Stepwise substitution of a 66-residue minibinder against Vibrio cytochrome c

The target was cytochrome c from Vibrio, and the binder was a minibinder.
Target sequence: MNKFAVLALLATPLWVFANDYEKQIDDRQAAFSHIEQELDSAKRLINGSKTDWVELKQHSELLKQYGLVLNDSFPAGSHTGSKAKEKIWDSPGKFDRLLRQMTMSFSDLEKASQRRDPTMANDAIESANSTCRNCHRSYRSRW
Starting binder sequence, the first current lead: MSEEEELLELVGKIQTLAKLALFKTKDYVAATGDDSPAAKQLIASMEAFIRDLEKRYGRRESRYAL

Computed backbone of the complex, before any changes:
């Protein structure tokens, strides 16, 4: 075997690794967009006792689904080509707690819809939005 | 409420229901192990419909995206 064949074998795995995360980056960026849209729609839906609780529950269910997408969308090394700061992976427990706080807020919204409790629903939406803002502030590159 | 605002509200409701139906369909297909052409075609058709709605009515970029 010539020297070029050996070099080609060694280089290929590294290049493939560096480019494997485009799908996960697209998935998480889309999931955040969907979450923001669903939280806005859920907020507009709340009208005291006149709230459409069936529709609110639909929003909460979709929010939970996109929360699950986020759980699988942050492989190590995926900061490259995205707005995510590398420090997400420096202290993964902190980032994981923020994602858990957000997804717990979606579950609280579902409980609020089942209980027909507009105060609980508003609190859940604000908690989710507050968690999104905290995550953005801590882990999103400004550049 | 204007007719434009009423249409956009309706489109938003349709988008929410379509996306929820897509997730439920994918979950059912995964749980049953159904890899038939019909199951694949159904999922692809639902995905195409959702993409078409997003193309026509826009998807807002999130302030929070990472």
């Amino acid at each position: 075997m010539n020297k070029f064949a050996v070099l080609a074998l060694l280089a290929t795995p590294l290049w493939v690794f560096a480019n494997d995360y485009e799908k996960q980056i697209d998935d998480r960026q889309a999931a955040f967009s969907h979450i923001e849209q669903e939280l806005d729609s859920a907020k507009r839906l709340i009208n005291g006792s006149k709230t459409d609780w069936v529709e609110l529950k639909q929003h909460s269910e979709l929010l939970k689904q996109y929360g699950l997408v986020l759980n699988d969308s942050f492989p190590a090394g995926s900061h490259t080509g995205s707005k995510a700061k590398e420090k997400i992976w420096d202290s993964p427990g902190k980032f994981d707690r923020l994602l858990r706080q957000m997804t717990m807020s979606f579950s609280d919204l579902e409980k609020a819809s089942q209980r027909r409790d507009p105060t609980m629903a508003n609190d859940a939406i604000e908690s989710a939005n507050s968690t999104c803002r905290n995550c953005h502030r801590s882990y999103r590159s400004r550049w | 409420m204007s007719e434009e605002e009423e249409l956009l509200e309706l489109v938003g409701k349709i988008q929410t229901l379509a996306k929820l139906a897509l997730f439920k369909t994918k979950d059912y297909v995964a749980a049953t192990g159904d890899d038939s052409p019909a199951a694949k075609q159904l999922i692809a058709s639902m995905e195409a419909f959702i993409r078409d709605l997003e193309k026509r009515y826009g998807r807002r970029e999130s302030r929070y995206a990472l």
Every structure and every effect on binding described here was computed by a structure prediction model; no binding was measured.

The first step combined K13R + T16L, both in the binder's first helix. Lys13 packed on the target's Glu55 and formed a salt bridge with it, while Thr16 hydrogen-bonded to the target's Glu38 and packed on His59 and Leu62. Binding-wise, the K13R + T16L variant was predicted to be unchanged, and the starting design remained the current lead. Arg13 kept the salt bridge, and Leu16 gave up the hydrogen bond but packed on the target's Glu55, Gln58, His59 and Leu62. The added packing may have offset the lost polar contact.

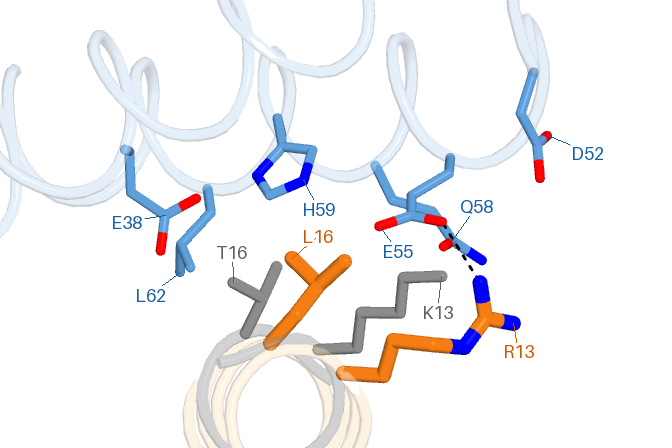
K13R + T16L, with the old side chains in gray, the new ones in orange and the target's residues, including Glu38, Glu55 and Leu62, in blue. Each close-up shows one of several predicted models, with close polar atoms joined by dashes; some don't hold up in repeat predictions, and the text doesn't count them.

The next step combined K19S + D27N in the first helix with E54D in the second. Lys19 hydrogen-bonded to the target's His34 and packed on His34 and Leu62; Asp27 and Glu54 made only marginal contact, with the target's Gln65 and His34 respectively. The K19S + D27N + E54D variant was predicted to be a stronger binder than the current lead, and all three substitutions were carried forward. Ser19 still packed on the target's Leu62, Asp54 took up a hydrogen bond to His34, and the binder's Gln15 gained one to the target's Gln37. The new polar contacts may have contributed, but the substitutions were not separated.

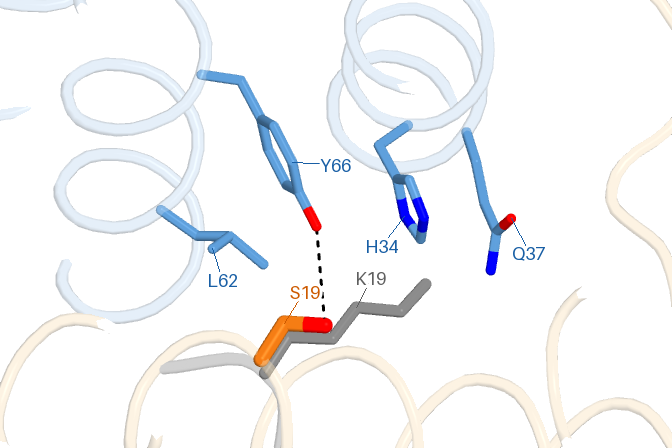
K19S, shown with the target's His34, Gln37, Leu62 and Tyr66.

L20F + R59Y followed, one in the first helix and one in the C-terminal loop. Leu20 packed on the target's Gln58, Glu61 and Leu62. Arg59 formed a salt bridge with the target's Asp26 and packed on Ala30 and Ser33. L20F + R59Y was predicted to be affinity-reducing, and the current lead stood. Phe20 lost its packing on Leu62, and Tyr59 made only slight contact with Ser33. Tyrosine carries no positive charge to pair with Asp26, which probably accounts for part of the loss.

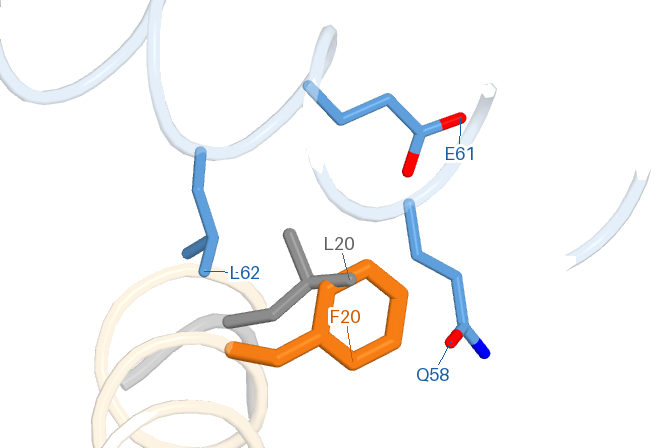
L20F, shown with the target's Gln58, Glu61 and Leu62.

Four substitutions were then combined: F23H + D54N + S62D + Y64W. Phe23 packed on the target's Leu62, Gln65, Tyr66 and Val69, and Asp54 hydrogen-bonded to His34. In the loop, Ser62 packed on the target's Phe32 and Ser33 and hydrogen-bonded to Glu36 and, through its backbone, to Arg140; Tyr64 packed on Glu36, Cys132 and Arg133. Binding-wise, this variant was predicted to be severely impaired, and it was not kept. The model gave no trustworthy bound arrangement, so there were no new contacts to compare. Asp62 would have put a negative charge near the target's Glu36, a possible source of repulsion.

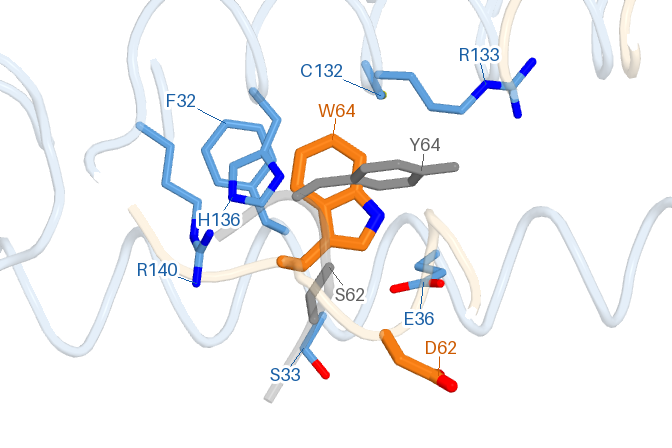
Y64W + S62D, shown with the target's Phe32, Ser33, Glu36, Cys132, Arg133, His136 and Arg140.

I14F + F23L + R59P + Y64W came next. Ile14 had no steady target contact; Phe23, Arg59 and Tyr64 had the contacts already described. The variant was predicted to be a much weaker binder than the current lead, which was retained. Trp64 packed on the target's Phe32, Glu36, Cys132, Arg133 and His136. Leu23, however, reached only Glu61 and Gln65, and Pro59 kept packing on Ser33 but lost the salt bridge with Asp26. Replacing an aromatic ring with a smaller side chain at position 23 may have cost packing, though four changes were made at once.

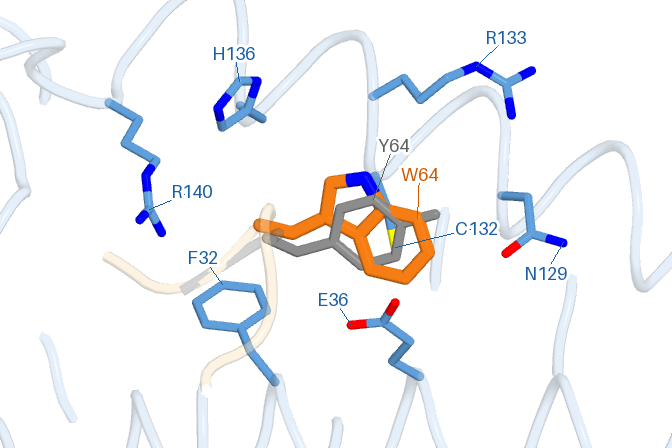
Y64W, shown with target residues including Phe32, Glu36, Cys132, Arg133 and His136.

The following step combined F23N + N27Y in the first helix with R63H in the loop. Phe23 packed on the target's Leu62, Gln65, Tyr66 and Val69, and Asn27 grazed Gln65. Arg63 packed on and formed a salt bridge with the target's Glu36, and its backbone hydrogen-bonded to Glu36, His136 and Arg140. F23N + N27Y + R63H was predicted to be strongly affinity-reducing and was dropped. No reliable bound arrangement emerged. A polar asparagine was probably a poor substitute for phenylalanine beside Leu62 and Val69.

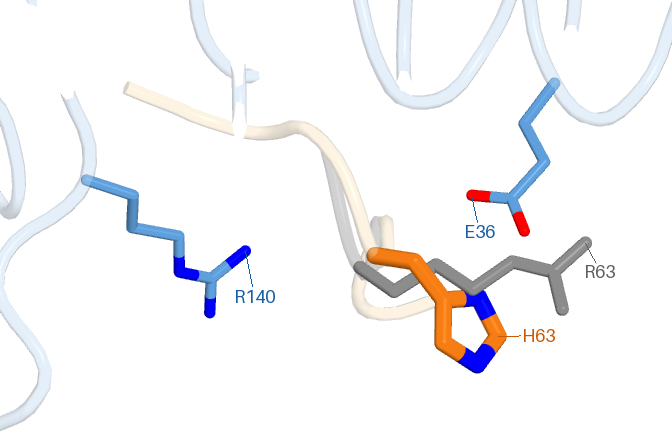
R63H, shown with the target's Glu36 and Arg140.

Q15V + Y64W was tried next. Gln15 hydrogen-bonded to the target's Gln37, and Tyr64 packed on Glu36, Cys132 and Arg133. Binding-wise, the Q15V + Y64W variant was predicted to be improved, and both substitutions entered the current lead. Val15 only brushed the target's His34, whereas Trp64 added packing on Phe32. The binder's Arg59 shifted its packing from the target's Ala30 and Ser33 to Gln37, and Arg60 gained a salt bridge with Asp26. That pairing of opposite charges may have helped.

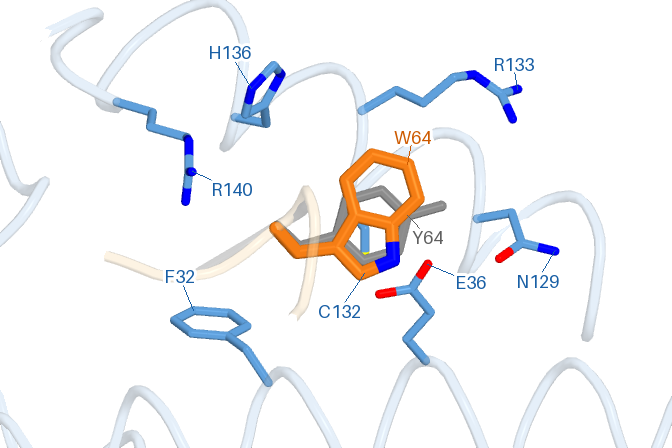
Y64W with Val15 also in place, shown with target residues including Phe32, Glu36, Cys132 and Arg133.

N27D + W64Y then returned both positions to their starting residues. Asn27 made slight contact with the target's Gln65, and Trp64 packed on Phe32, Glu36, Cys132 and Arg133. The N27D + W64Y variant was predicted to be no different from the current lead in binding, so Asn27 and Trp64 stayed. Asp27 had no steady contact, while Tyr64 packed on the same target residues as tryptophan had. Either aromatic ring apparently suited this site.

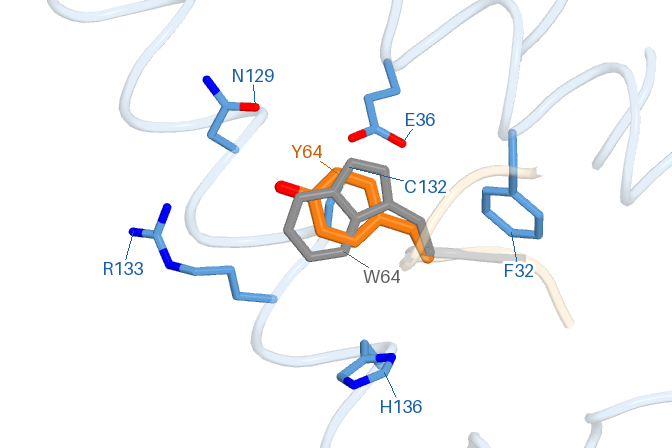
W64Y, shown with target residues including Phe32, Glu36, Cys132, Arg133 and His136.

The next combination was T16F + L20Q + K26I + M46Q. Thr16 hydrogen-bonded to the target's Glu38 and packed on Glu38, His59 and Leu62, and Leu20 packed on Gln58, Glu61 and Leu62. Lys26 and Met46 had no steady target contact. The combination was predicted to be affinity-enhancing, and all four substitutions were carried forward. Phe16 packed on the target's Glu38, Glu55, Gln58, His59 and Leu62, while Gln20 kept only light contact with Gln58 and Leu62. The binder's Glu47 also gained a salt bridge with the target's Lys23. The broader packing of Phe16 was a plausible contributor, not an isolated cause.

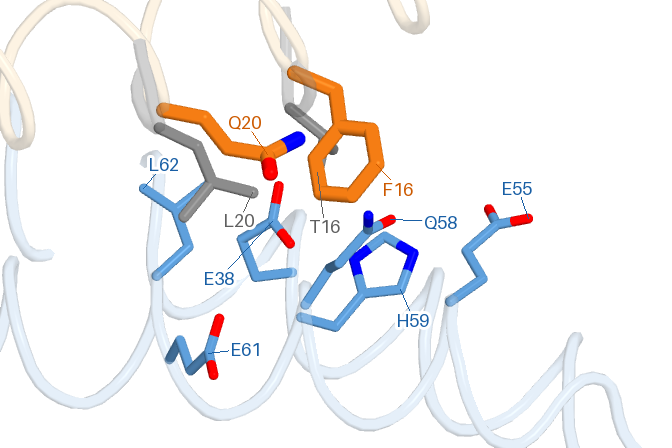
T16F + L20Q, shown with the target's Glu38, Glu55, Gln58, His59, Glu61 and Leu62.

S19T + I50L + R51D followed. Ser19 now packed on the target's Leu62 and Tyr66 and hydrogen-bonded to Tyr66. In the second helix, Ile50 lightly touched the target's His34, and Arg51 packed on Ala30 and formed salt bridges with Asp26 and Asp27. Binding-wise, the variant was predicted to be severely impaired, and the current lead stood. The model found no dependable bound arrangement. Asp51 would have faced the target's two aspartates with a like charge, probably an unfavorable exchange.

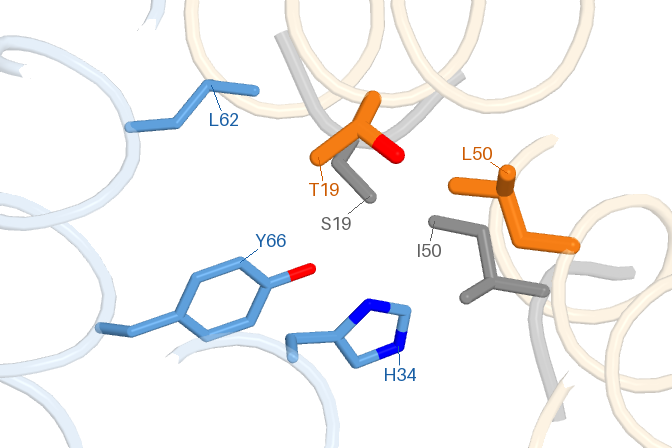
S19T + I50L, shown with the target's His34, Leu62 and Tyr66.

S19V + N27T tested two first-helix positions. Ser19 packed on the target's Leu62 and Tyr66 and hydrogen-bonded to Tyr66; Asn27 only skimmed Gln65. The S19V + N27T variant was predicted to be a much weaker binder than the current lead and was not retained. Its bound arrangement could not be predicted with confidence. Valine's side chain cannot form the hydrogen bond that serine made to Tyr66, which may have mattered.

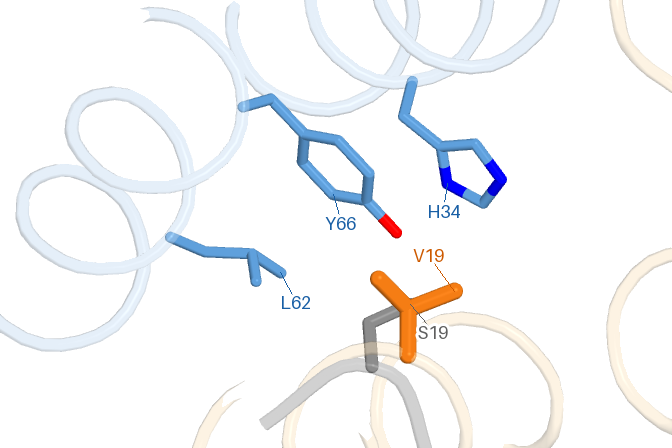
S19V laid onto the earlier design's pose, shown with the target's His34, Leu62 and Tyr66.

The next step combined F16I + F23L + R60K + S62D. Phe16 and Phe23 packed along the target's helical surface from Glu38 and Glu55 to Val69. Arg60 formed a salt bridge with the target's Asp26, hydrogen-bonded to that residue's backbone, and packed on Gln29 and Ala30. Ser62 packed on Phe32 and Ser33 and hydrogen-bonded to Glu36 and, from its backbone, to Arg140. The combination was predicted to be strongly affinity-reducing, and none of it was kept. No credible bound arrangement was obtained. Two aromatic rings were lost together, a likely cost in packing.

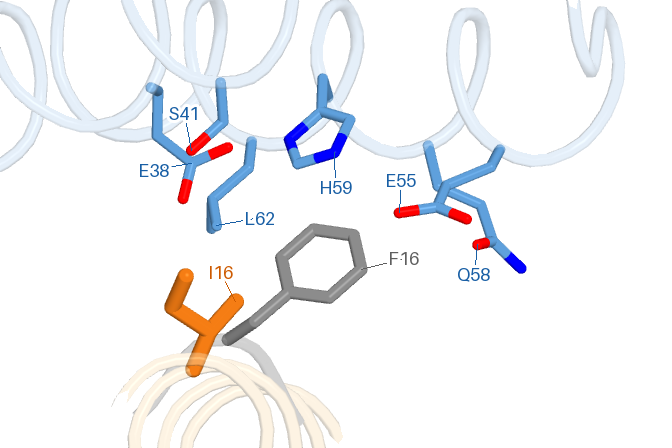
F16I laid onto the earlier design's pose, shown with target residues including Glu38, Glu55, Gln58, His59 and Leu62.

S19G + Q20R + D54Y + A65E came next. Ser19 contacted the target's Leu62 and Tyr66, Gln20 grazed Gln58 and Leu62, and Asp54 hydrogen-bonded to His34. Ala65 packed on the target's Gln29, with a backbone hydrogen bond to Arg140. Binding-wise, this variant was predicted to be severely impaired, leaving the current lead in place. Glu65 gained salt bridges with the target's Lys83 and Arg140, Arg20 packed on Gln58, and Tyr54 packed on Ser33, His34 and Gln37. Gly19, though, only grazed Leu62 and Tyr66, and the binder's Glu47 lost its salt bridge with Lys23. The new charge pairs evidently did not compensate.

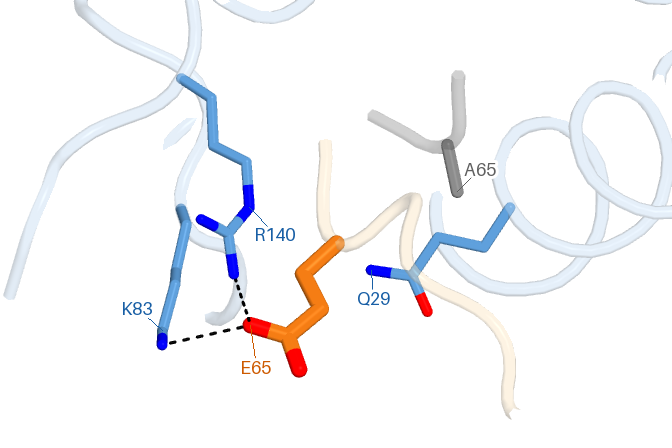
A65E, with the old binder laid onto the new pose, shown with the target's Gln29, Lys83 and Arg140.

V15L + Q20F + E61D was then examined. Val15 brushed the target's His34, Gln20 made light contact with Gln58 and Leu62, and Glu61 lightly touched Ser33 and Glu36. The V15L + Q20F + E61D variant was predicted to be a much weaker binder than the current lead, which was unchanged. Leu15 packed on the target's His34 and Phe20 on Gln58, but Asp61 had no steady contact. The binder's Phe16 lost packing on Glu55, and Glu47 lost its salt bridge with Lys23. These modest shifts did not fully explain so large a predicted loss.

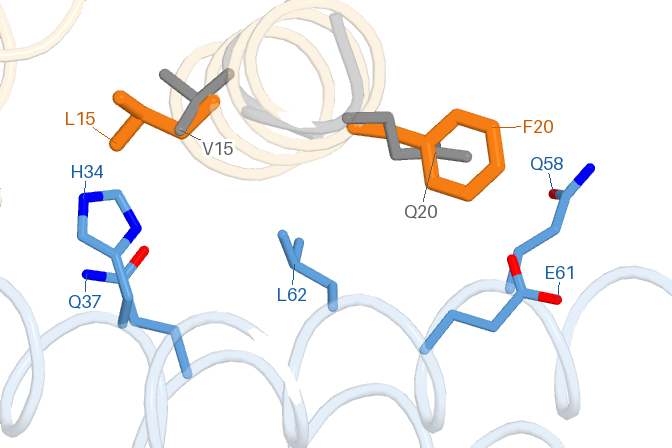
Q20F + V15L, shown with the target's His34, Gln37, Gln58, Glu61 and Leu62.

F16T + L66V paired a helix position with the C-terminal residue. Phe16 packed on the target's Glu38, Glu55, Gln58, His59 and Leu62. Leu66 packed on Phe32, Phe74, Ala84, Phe95, Tyr139 and Arg140, and its backbone hydrogen-bonded to Arg28, Ser82, Lys83 and Ala84. F16T + L66V was predicted to be affinity-reducing and was not adopted. Thr16 kept only a hydrogen bond to the target's Glu38, and Val66 lost its packing on Phe95 and Tyr139 and its backbone link to Lys83. Both new side chains were smaller, which probably reduced packing.

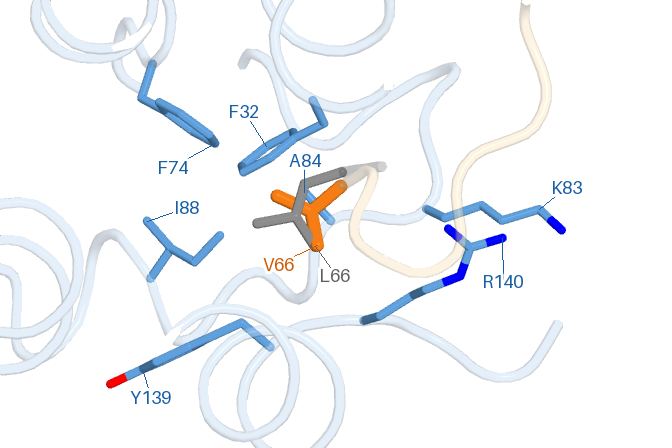
L66V, shown with target residues including Phe32, Phe74, Lys83, Ala84, Tyr139 and Arg140.

The next step was V15Q + F23Q + D54N. Val15 brushed the target's His34, to which Asp54 hydrogen-bonded, and Phe23 packed on Leu62, Gln65, Tyr66 and Val69. Binding-wise, the variant was predicted to be severely impaired, and the current lead held. No bound arrangement was predicted with confidence. Glutamine's polar side chain was probably ill-suited to the largely nonpolar surroundings of position 23.

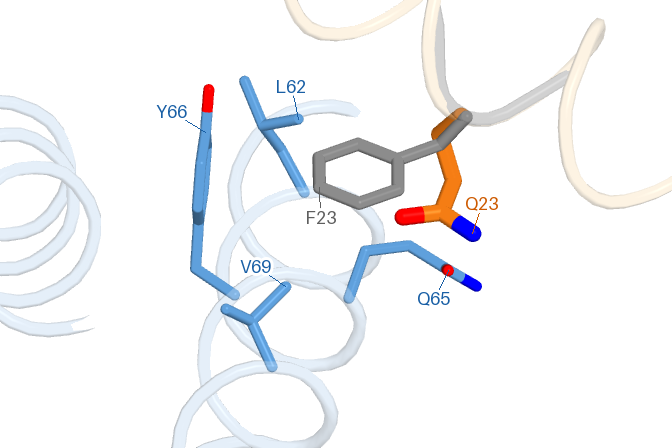
F23Q laid onto the earlier design's pose, shown with the target's Leu62, Gln65, Tyr66 and Val69.

F23N + I50T + A65D followed. Phe23 had the same packing contacts, Ile50 lightly touched the target's His34, and Ala65 packed on Gln29 while its backbone hydrogen-bonded to Arg140. The F23N + I50T + A65D variant was predicted to be a much weaker binder than the current lead and was set aside. Again, the model offered no secure bound arrangement. Loss of the aromatic ring at position 23 was a likely factor, but the step did not isolate it.

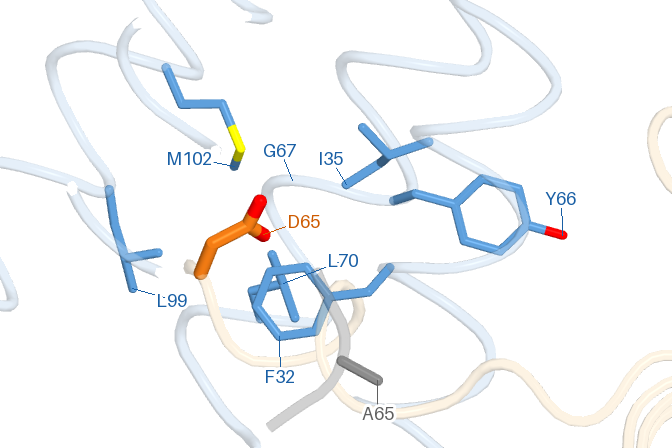
A65D laid onto the earlier design's pose, shown with target residues including Phe32, Ile35, Tyr66, Leu70 and Met102.

S19W + S62Y placed an aromatic residue at two serine positions. Ser19 packed on the target's Leu62 and Tyr66 and hydrogen-bonded to Tyr66. Ser62 packed on Phe32 and Ser33, hydrogen-bonded to Glu36, and bonded through its backbone to Arg140. The pair was predicted to be strongly affinity-reducing, and both serines were retained. No reliable bound arrangement was found. The much bulkier side chains may not have fitted where serine had.

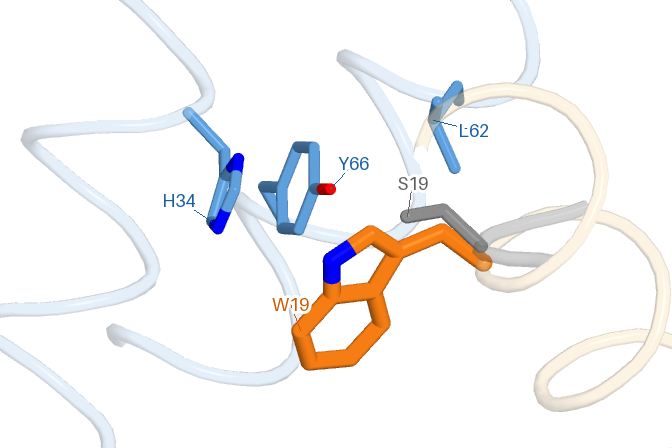
S19W, shown with the target's His34, Leu62 and Tyr66.

F23M + E47R was also tested. Phe23 packed on the target's Leu62, Gln65, Tyr66 and Val69; Glu47 formed a salt bridge with Lys23 but lay close to the like-charged Asp27. Binding-wise, the F23M + E47R variant was predicted to be impaired, and it was not carried forward. Met23 packed on the target's Glu61, Leu62 and Gln65 but lost Tyr66 and Val69, and Arg47 had no steady contact. Arginine could not replace glutamate's charge pairing with Lys23, a probable part of the loss.

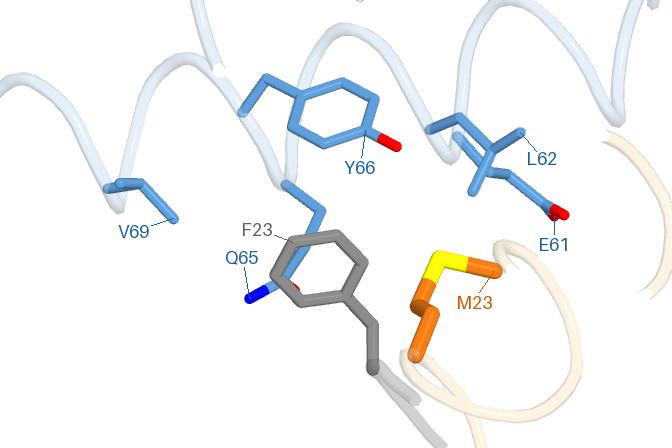
F23M, shown with the target's Glu61, Leu62, Gln65, Tyr66 and Val69.

The best design overall was therefore the lead established by T16F + L20Q + K26I + M46Q, which also carried Q15V, K19S, D27N, E54D and Y64W. It was predicted to bind far more strongly than the starting design.
Final binder sequence: MSEEEELLELVGKIVFLASQALFKTINYVAATGDDSPAAKQLIASQEAFIRDLDKRYGRRESRWAL

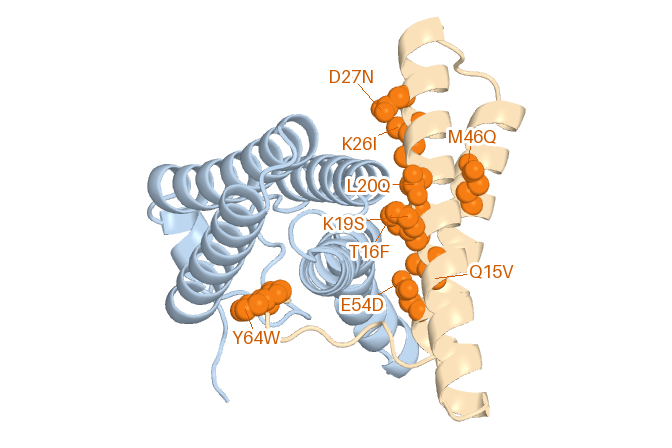
The whole final complex, with the target in pale blue, the binder in pale orange and the side chains that differ from the start as orange spheres.

Taken together, the predictions favored a binder whose first helix set aromatic side chains against the target's helical surface. Phe23 was the most consistent case: histidine, leucine, asparagine, glutamine and methionine all appeared in weaker variants, although always alongside other changes. Phe16 offered broad packing near Glu55 to Leu62, and between them a small serine at position 19 was favored over threonine, valine, glycine or tryptophan. Position 20 accepted leucine or glutamine, while phenylalanine there appeared only in weaker variants.

Around the target's Asp26 and Asp27, the predictions favored arginine at positions 51 and 60; near Lys23 they favored glutamate at 47, and beside His34, aspartate at 54. In the C-terminal loop, Arg63 paired with Glu36, Ser62 stayed small and uncharged, position 64 accepted tryptophan or tyrosine, Ala65 outperformed acidic replacements, and Leu66 filled a largely nonpolar site. The changes to avoid were polar or smaller residues at 23, acids at 51 or 62, and bulky residues at 19 or 62. Because these substitutions were tested in combination, their individual contributions remain uncertain.